# Reshaping a minibinder against YaaA

The target was the bacterial peroxide stress protein YaaA.

Target sequence: MKKLLILSCGRRKRPNKGIIRAIDRYDGGWHRVVRKRVFSDDRIDDVDVVILSGRYGLISADYLIPYYEEQEPHRRLREKREEIHRSLRKLIETENYGEIYLLMGSEFKGVVDGAIPKSVDVVFCNGGYGEKMSHFIEWLHR

Starting minibinder: MKYRKLVVYVYDKDLDESYRKINALLANEESIILLLSRKRKRITIIDEENLEKIEREIRKIFGEDDIEIKIID

The predicted pose of the binder on its target:
Amino acid sequence: MKKLLILSCGRRKRPNKGIIRAIDRYDGGWHRVVRKRVFSDDRIDDVDVVILSGRYGLISADYLIPYYEEQEPHRRLREKREEIHRSLRKLIETENYGEIYLLMGSEFKGVVDGAIPKSVDVVFCNGGYGEKMSHFIEWLHR
Amino acid sequence: MKYRKLVVYVYDKDLDESYRKINALLANEESIILLLSRKRKRITIIDEENLEKIEREIRKIFGEDDIEIKIID
Repeated sequence: MKKLLILSCGRRKRPNKGIIRAIDRYDGGWHRVVRKRVFSDDRIDDVDVVILSGRYGLISADYLIPYYEEQEPHRRLREKREEIHRSLRKLIETENYGEIYLLMGSEFKGVVDGAIPKSVDVVFCNGGYGEKMSHFIEWLHR
Repeated sequence: MKYRKLVVYVYDKDLDESYRKINALLANEESIILLLSRKRKRITIIDEENLEKIEREIRKIFGEDDIEIKIID
């Protein structure tokens, strides 16, 4: 059964011209960790990675996006809450994930509340950066 | 289940370039989810209503022996 990893977007972005993968465009701390621990590690398989984008909605980490500026990504995400819920339901009902990991700040968790069926195990760590990192790495390798 | 998926298996082609072409083809479509599995060399497109049209468009841009397409309920 596959795993789903959900990230949020953020303000910091790489300035690369043209369109590049969303996981490469967004440049927050967690995006850097996921690039290294998931995309650059051949041992990690059967993990789908998606990003909650205030501009683009729910997108795959591989989806190609241009550079753009956004000062209030949290607000944009809340404005897109209904669209994100529809996309999440579509994704989860189609791909039969057994576990979903939320790698994001608690303020973003509210955006997905109510979109994930109770039958799916949702994993979230409420700790500081170091605790969240250890928790994520342990989950990734289970 | 209301949602279906279209799976494109990519043979003997650059998978990232194939994804790039399909991403560009679908860039103006809303509510489509486009997943990439590098390990399985496949691209998954999730949409409720447009998969047969999407299949026809994909077949226009790839050779018959370069890909295999399945629509899965």

All structures and binding effects described here came from computation rather than experiment.

## Around target Asp62 and Lys90

The first variant combined Y19F, L36Y and K39R. In the binder, Tyr19 of helix 1 had packed against target Asp62 and Tyr63 and hydrogen-bonded to the Tyr63 backbone. Leu36 had rested on Asp62, and Lys39 had paired with target Asp45. The modelled interface deteriorated sharply. Phe19 only grazed Asp62, Tyr36 kept the leucine's contact, and Arg39 lay against Asp45 without a salt bridge. Binder Arg38 and Arg40 also lost their salt bridges, suggesting a wider disturbance of the charged loop. The starting design remained the template, the best design so far and the basis for the next variant.

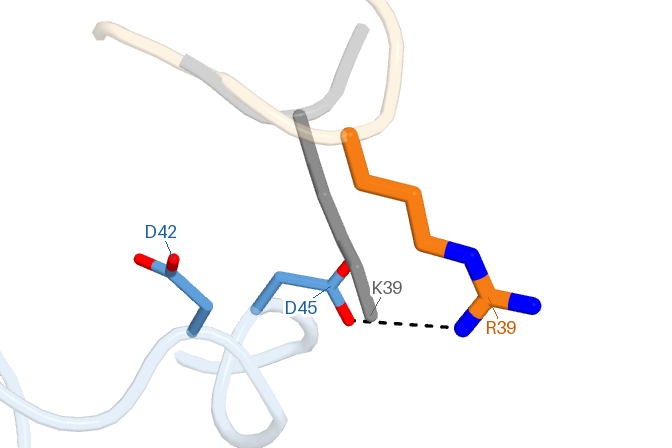
K39R beside target Asp42 and Asp45, with the old side chain gray, the new one orange and target residues blue. Dashes in these pictures mark polar contacts in a single prediction; the discussion ignores those that don't recur across predictions.

Next came Y3F, A27K and L35I. Binder Tyr3 had lain against target Lys90 and Glu93, Ala27 had brushed target Tyr63, and Leu35 of strand 2 had packed on target Leu91 and Glu95. The predicted loss was large. None of the new residues could be placed reliably against the target, so the contacts offered no explanation.

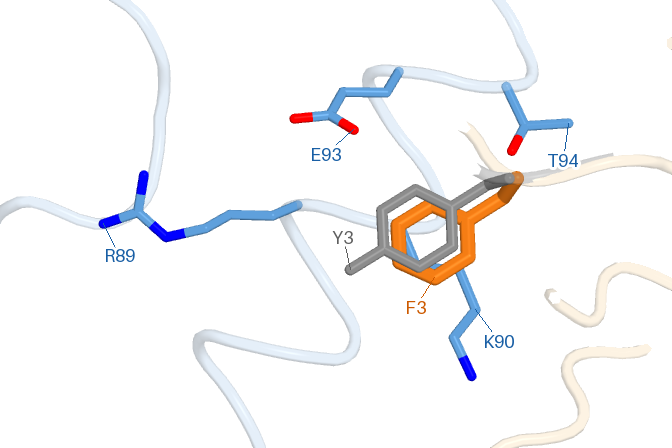
Y3F with target Arg89, Lys90, Glu93 and Thr94.

S31E, I33W and R40K were tried together. The backbone of binder Ser31 had hydrogen-bonded to target Lys90, Ile33 had packed on target Ser87, Lys90 and Leu91, and Arg40 had paired with target Asp46. This variant brought a predicted loss. Glu31 kept the backbone bond and gained a salt bridge to target Arg86, while Trp33 reached further, to target Val50, Leu58, Ile59 and Ser60. However, Lys40 found no steady partner, and binder Ile46 left Leu91. The bulky tryptophan may have disturbed neighbouring packing.

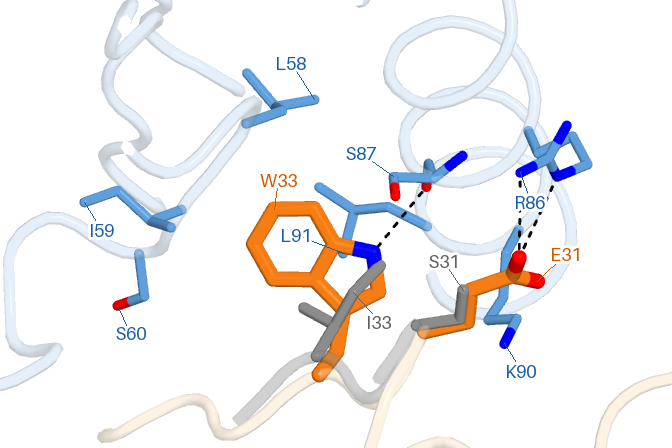
I33W and S31E among target Leu58, Ile59, Ser60, Arg86, Ser87, Lys90 and Leu91.

L34K changed a strand 2 residue that had only skimmed target Ser60 and Tyr63. The modelled interface deteriorated greatly. Lys34 packed on Tyr63, but binder Tyr19 and Asn23 lost their hydrogen bonds to the target backbone, and Lys39 traded its salt bridge for backbone bonds elsewhere on the target. Putting a charge in place of leucine probably unsettled how the binder sat.

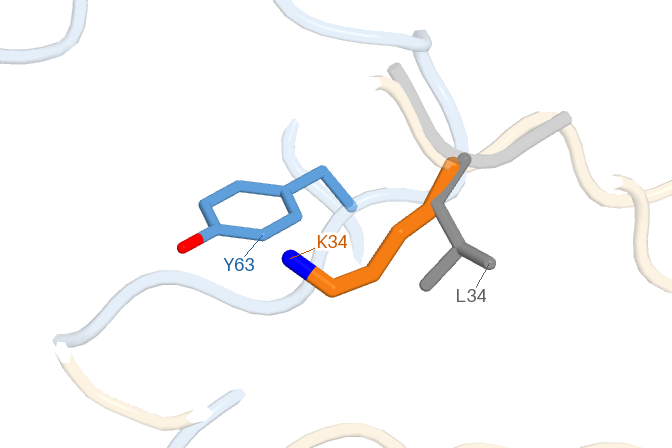
L34K next to target Tyr63.

## Helix 1 against target Tyr63 and Leu64

N23Q lengthened a helix 1 side chain that had packed on target Tyr63 and Leu64 and hydrogen-bonded to the Leu64 backbone. The modelled interface improved greatly, and this variant became the template. Gln23 made the same contacts as asparagine, so they alone did not explain the gain. Its extra methylene may have let the amide reach the backbone with less strain while fitting more snugly against the hydrophobic side chains.

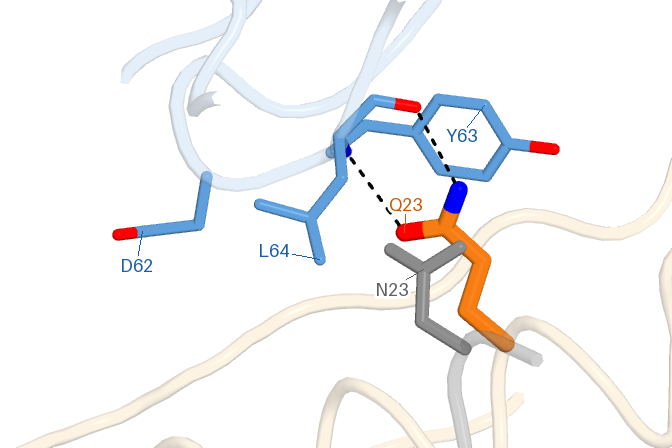
N23Q with target Asp62, Tyr63 and Leu64.

Y19F was then tried alone, removing the hydroxyl from the binder ring that lay on target Asp62 and Tyr63 and bonded to the Tyr63 backbone. Predicted binding was essentially unchanged, and the template kept tyrosine. Phe19 lost the hydrogen bond but retained the packing, and binder Leu34 settled against Tyr63. With Gln23 present, the ring apparently mattered more than its hydroxyl.

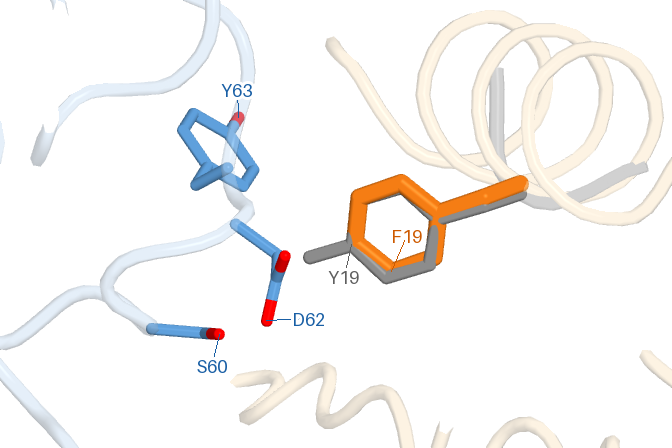
Y19F with target Ser60, Asp62 and Tyr63.

## The loop facing target Lys90 and the interface margins

The next variant carried K21Q, D47P and E48D. Binder Lys21, in helix 1, had no steady target contact, while in a loop Asp47 had formed a salt bridge with target Lys90 and Glu48 had packed against it. A predicted gain followed, and all three replacements entered the template. Gln21 stayed off the target, Pro47 just brushed Lys90, and Asp48 took over the salt bridge. Proline restricts the backbone and may have held the acid in position, although the replacements could not be credited separately.

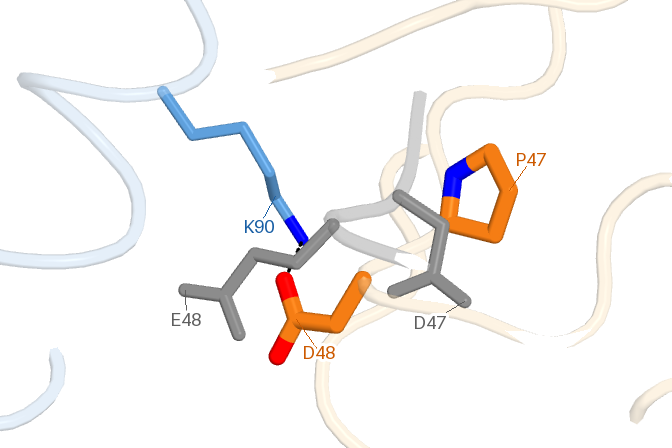
E48D and D47P beside target Lys90.

L34V shortened the strand 2 leucine, which now only grazed target Ser60. The modelled interface deteriorated. Val34 touched Ser60 just as lightly, leaving no clear cause among the contacts. Since lysine had also fared poorly here, leucine's size and hydrophobicity may have supported the packing that positioned its neighbours.

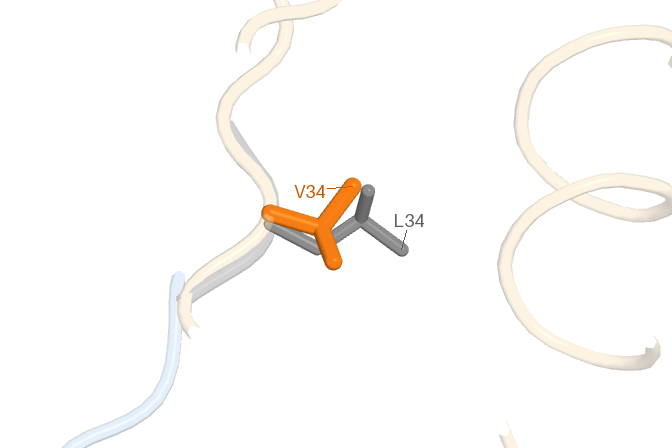
L34V, with no target residue near enough to be drawn.

R4K, L15V and E55A altered a binder loop, helix 1 and helix 2, respectively, at positions without steady target contacts. There was no appreciable predicted gain or loss, and the template stood. The new residues likewise stayed clear of the target, which probably explained the tolerance. Elsewhere, binder Leu34 packed on target Tyr63 and Arg40 lost its salt bridge.

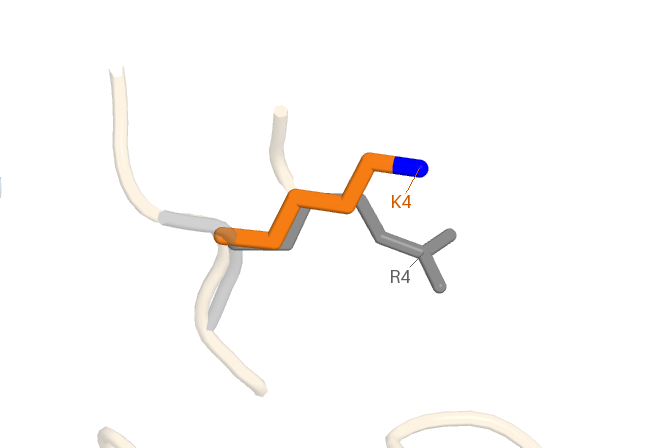
R4K, with no target residue in drawing range.

## Polar contacts and the patch around target Leu91

K5Y, Y19Q and R40K came next. Binder Lys5, in strand 1, had packed on target Thr94 and paired with Glu95; Tyr19 had covered target Asp62 and Tyr63; and Arg40 had paired with target Asp46. The outcome was a large predicted loss. Tyr5 kept the packing but could not form the salt bridge, and Lys40 had no steady contact. Gln19 left Tyr63, bonding to the Asp62 backbone and touching target Leu64 instead. New backbone bonds from binder Arg20 and Leu34 apparently did not offset what was lost.

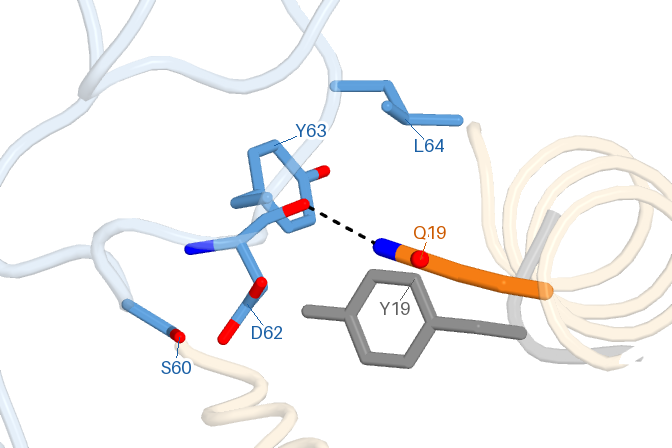
Y19Q with target Ser60, Asp62, Tyr63 and Leu64.

R40K on its own tested the binder's salt bridge to target Asp46. The modelled interface held about steady, and arginine was retained. Lys40 made only glancing contact with Asp46, so this salt bridge seemed dispensable. The earlier losses involving R40K therefore more likely came from the accompanying replacements.

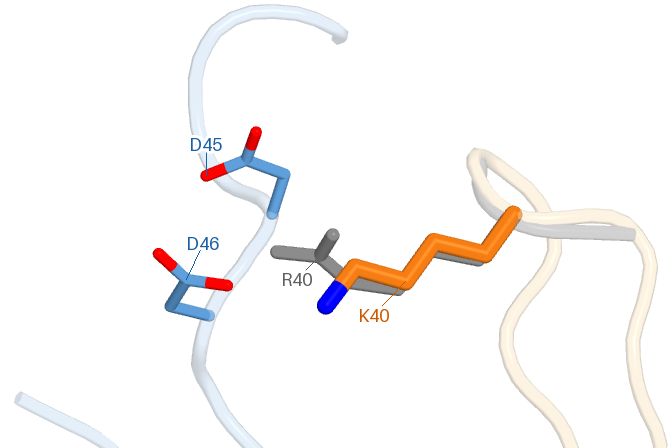
R40K near target Asp45 and Asp46.

Another variant combined M1F, Q23L and D48N. Binder Met1 had brushed target Glu93, Gln23 had packed on target Tyr63 and Leu64 while bonding to the Leu64 backbone, and Asp48 had paired with target Lys90. The modelled interface deteriorated severely. Phe1 made no steady contact, Leu23 packed but could not hydrogen-bond, and neutral Asn48 scarcely reached Lys90. Binder Tyr19 also lost its hydrogen bond. The missing polar interactions probably outweighed a new bond between the Pro47 backbone and Lys90.

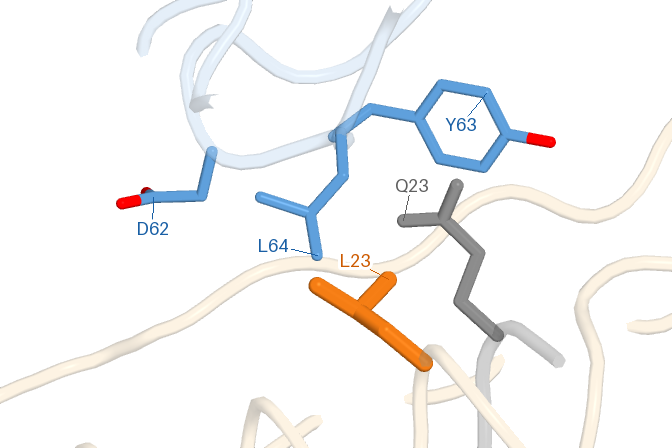
Q23L with target Asp62, Tyr63 and Leu64.

I33F put a ring where the binder's isoleucine had packed on target Ser87, Lys90 and Leu91. It produced a predicted loss. Phe33 kept Leu91 and reached target Val50, Leu58 and Ile59, but gave up Ser87 and Lys90. Binder Lys5 gained a hydrogen bond to the target Thr94 backbone, while Tyr19 lost its own. Together with the tryptophan variant, this suggested that a large ring could reach more hydrophobic surface yet spoil the overall fit.

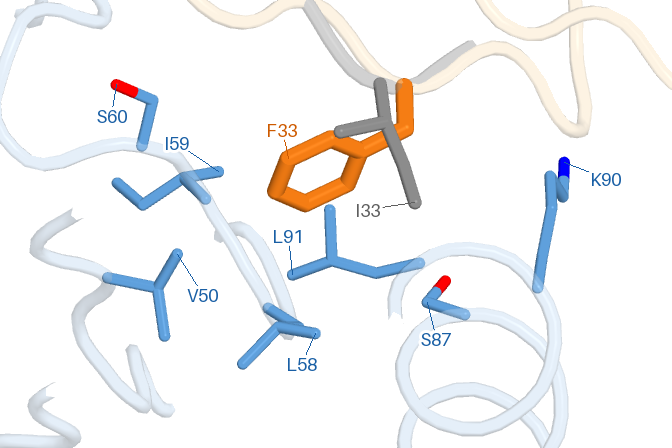
I33F among target Val50, Leu58, Ile59, Ser60, Ser87, Lys90 and Leu91.

## The binder's loops and strands

E29V removed a charge from a binder loop position with no steady target contact. Predicted binding hardly moved, and the replacement was not kept. Val29 also stayed away from the target, so its chemistry probably mattered little, though binder Leu34 again packed on target Tyr63.

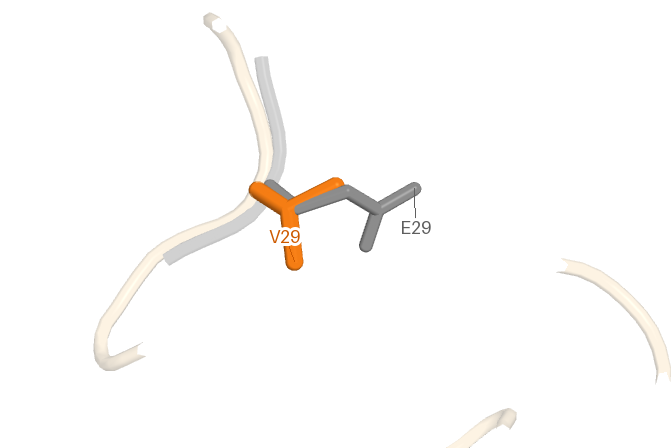
E29V, with no target residue close enough to show.

K2T, Y3S and Q23E were combined next. Binder Lys2 had lacked a steady partner, Tyr3 had lain on target Lys90 and Glu93, and Gln23 had held target Tyr63 and Leu64. A large predicted loss resulted. Thr2 grazed Glu93, while Ser3 hydrogen-bonded to Glu93 and touched target Thr94 but left Lys90. Glu23 kept glutamine's contacts, and binder Arg40 lost its salt bridge. Either the missing tyrosine ring or a negative charge near target Asp62 could have been responsible.

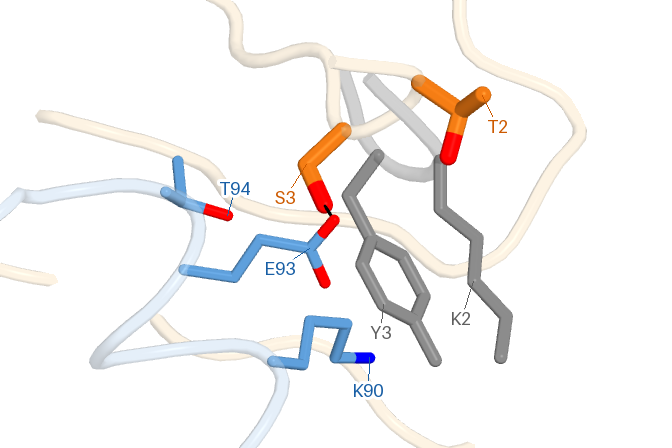
Y3S and K2T with target Lys90, Glu93 and Thr94.

I69V trimmed a residue in the binder's strand 4 that had no steady contact with the target. The modelled interface was much as before, so the template stayed. Val69 made no contact either, and the fold presumably tolerated one methyl group fewer.

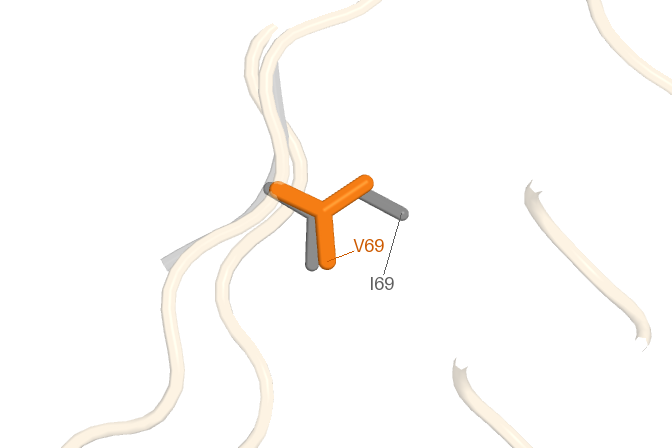
I69V, with no target residue nearby to draw.

Y19H, L34I and R38L surrounded one stretch of the target. Binder Tyr19 had covered target Asp62 and Tyr63, Leu34 had grazed Ser60, and Arg38 had paired with Asp62 while lying near the like charge of target Arg21. The modelled interface deteriorated. His19 kept only Asp62, Ile34 bonded to Ser60 through its backbone, and Leu38 had no steady contact. Binder Tyr3 also left target Glu93, and Arg40 lost its salt bridge. Any relief from repulsion probably failed to offset the lost Tyr63 packing and Asp62 pairing.

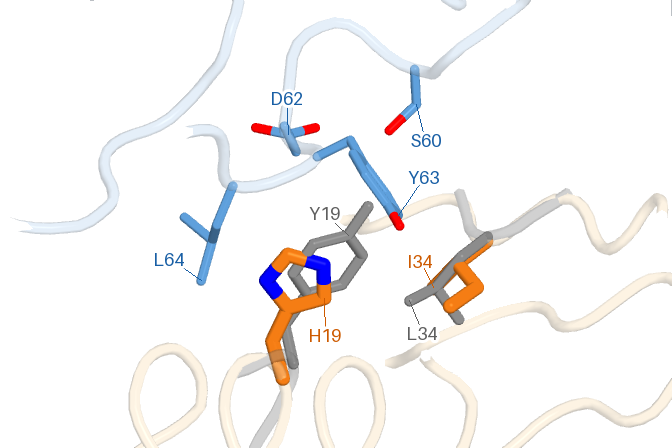
Y19H and L34I with target Ser60, Asp62, Tyr63 and Leu64.

S31N changed the binder loop residue whose backbone hydrogen-bonded to target Lys90. The prediction showed neither a clear gain nor a clear loss, and serine stayed. Asn31 preserved the bond, as glutamate had earlier, consistent with an interaction that depended little on the side chain.

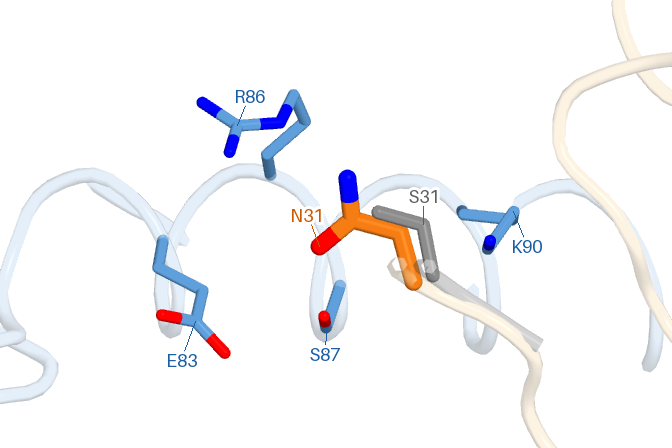
S31N near target Glu83, Arg86, Ser87 and Lys90.

P47V replaced the binder proline that lightly touched target Lys90. The result was a predicted loss. Val47 had no steady contact, and binder Arg40 lost its salt bridge, although that had proved tolerable in other variants. Proline's value therefore probably lay in shaping the loop.

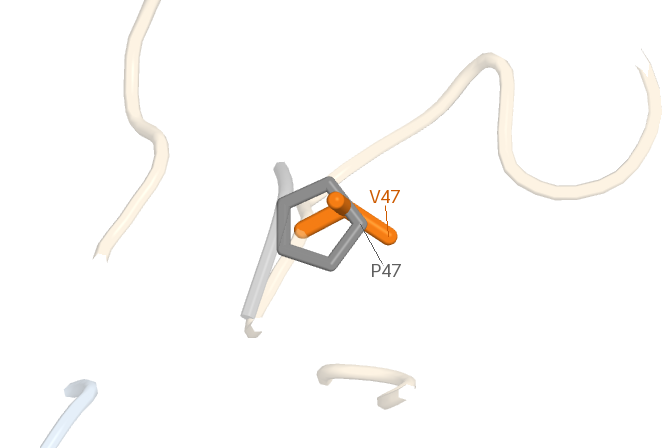
P47V, with no target residue close enough to be included.

## What the target wants from a binder

The best design carried K21Q, N23Q, D47P and E48D. Its interface was modelled with confidence and represented a large predicted gain over the start.

Final minibinder: MKYRKLVVYVYDKDLDESYRQIQALLANEESIILLLSRKRKRITIIPDENLEKIEREIRKIFGEDDIEIKIID

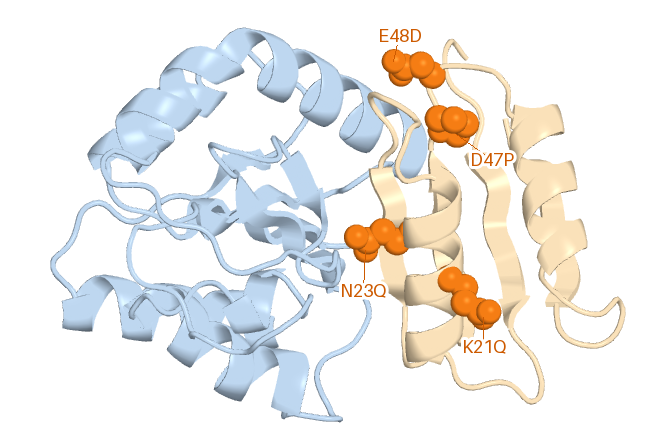
The final complex, with the target pale blue, the binder pale orange and side chains that differ from the start as orange spheres.

At target Asp62, Tyr63 and Leu64, the predictions favor glutamine at binder position 23, a neutral side chain that both packs and hydrogen-bonds to the backbone. Position 19 appears to need a tyrosine or phenylalanine ring, and leucine is preferred at 34 despite its light contact.

Around target Lys90 and Leu91, they favor a compact hydrophobic isoleucine at binder position 33 and proline at 47, followed by an aspartate that pairs with Lys90. Binder Tyr3, Leu35 and Ile46 supplied further packing along this target helix, while Lys5 and Arg38 paired with target Glu95 and Asp62, though none was tested alone. Positions 29, 31, 40 and 69 tolerated the single replacements tried.

The predictions argue against large rings at 33, lysine or valine at 34, and valine at 47. Less certainly, because they appeared only in combinations, they discourage leucine or glutamate at 23 and glutamine or histidine at 19. Throughout, they favor a good local fit over simply reaching more of the target.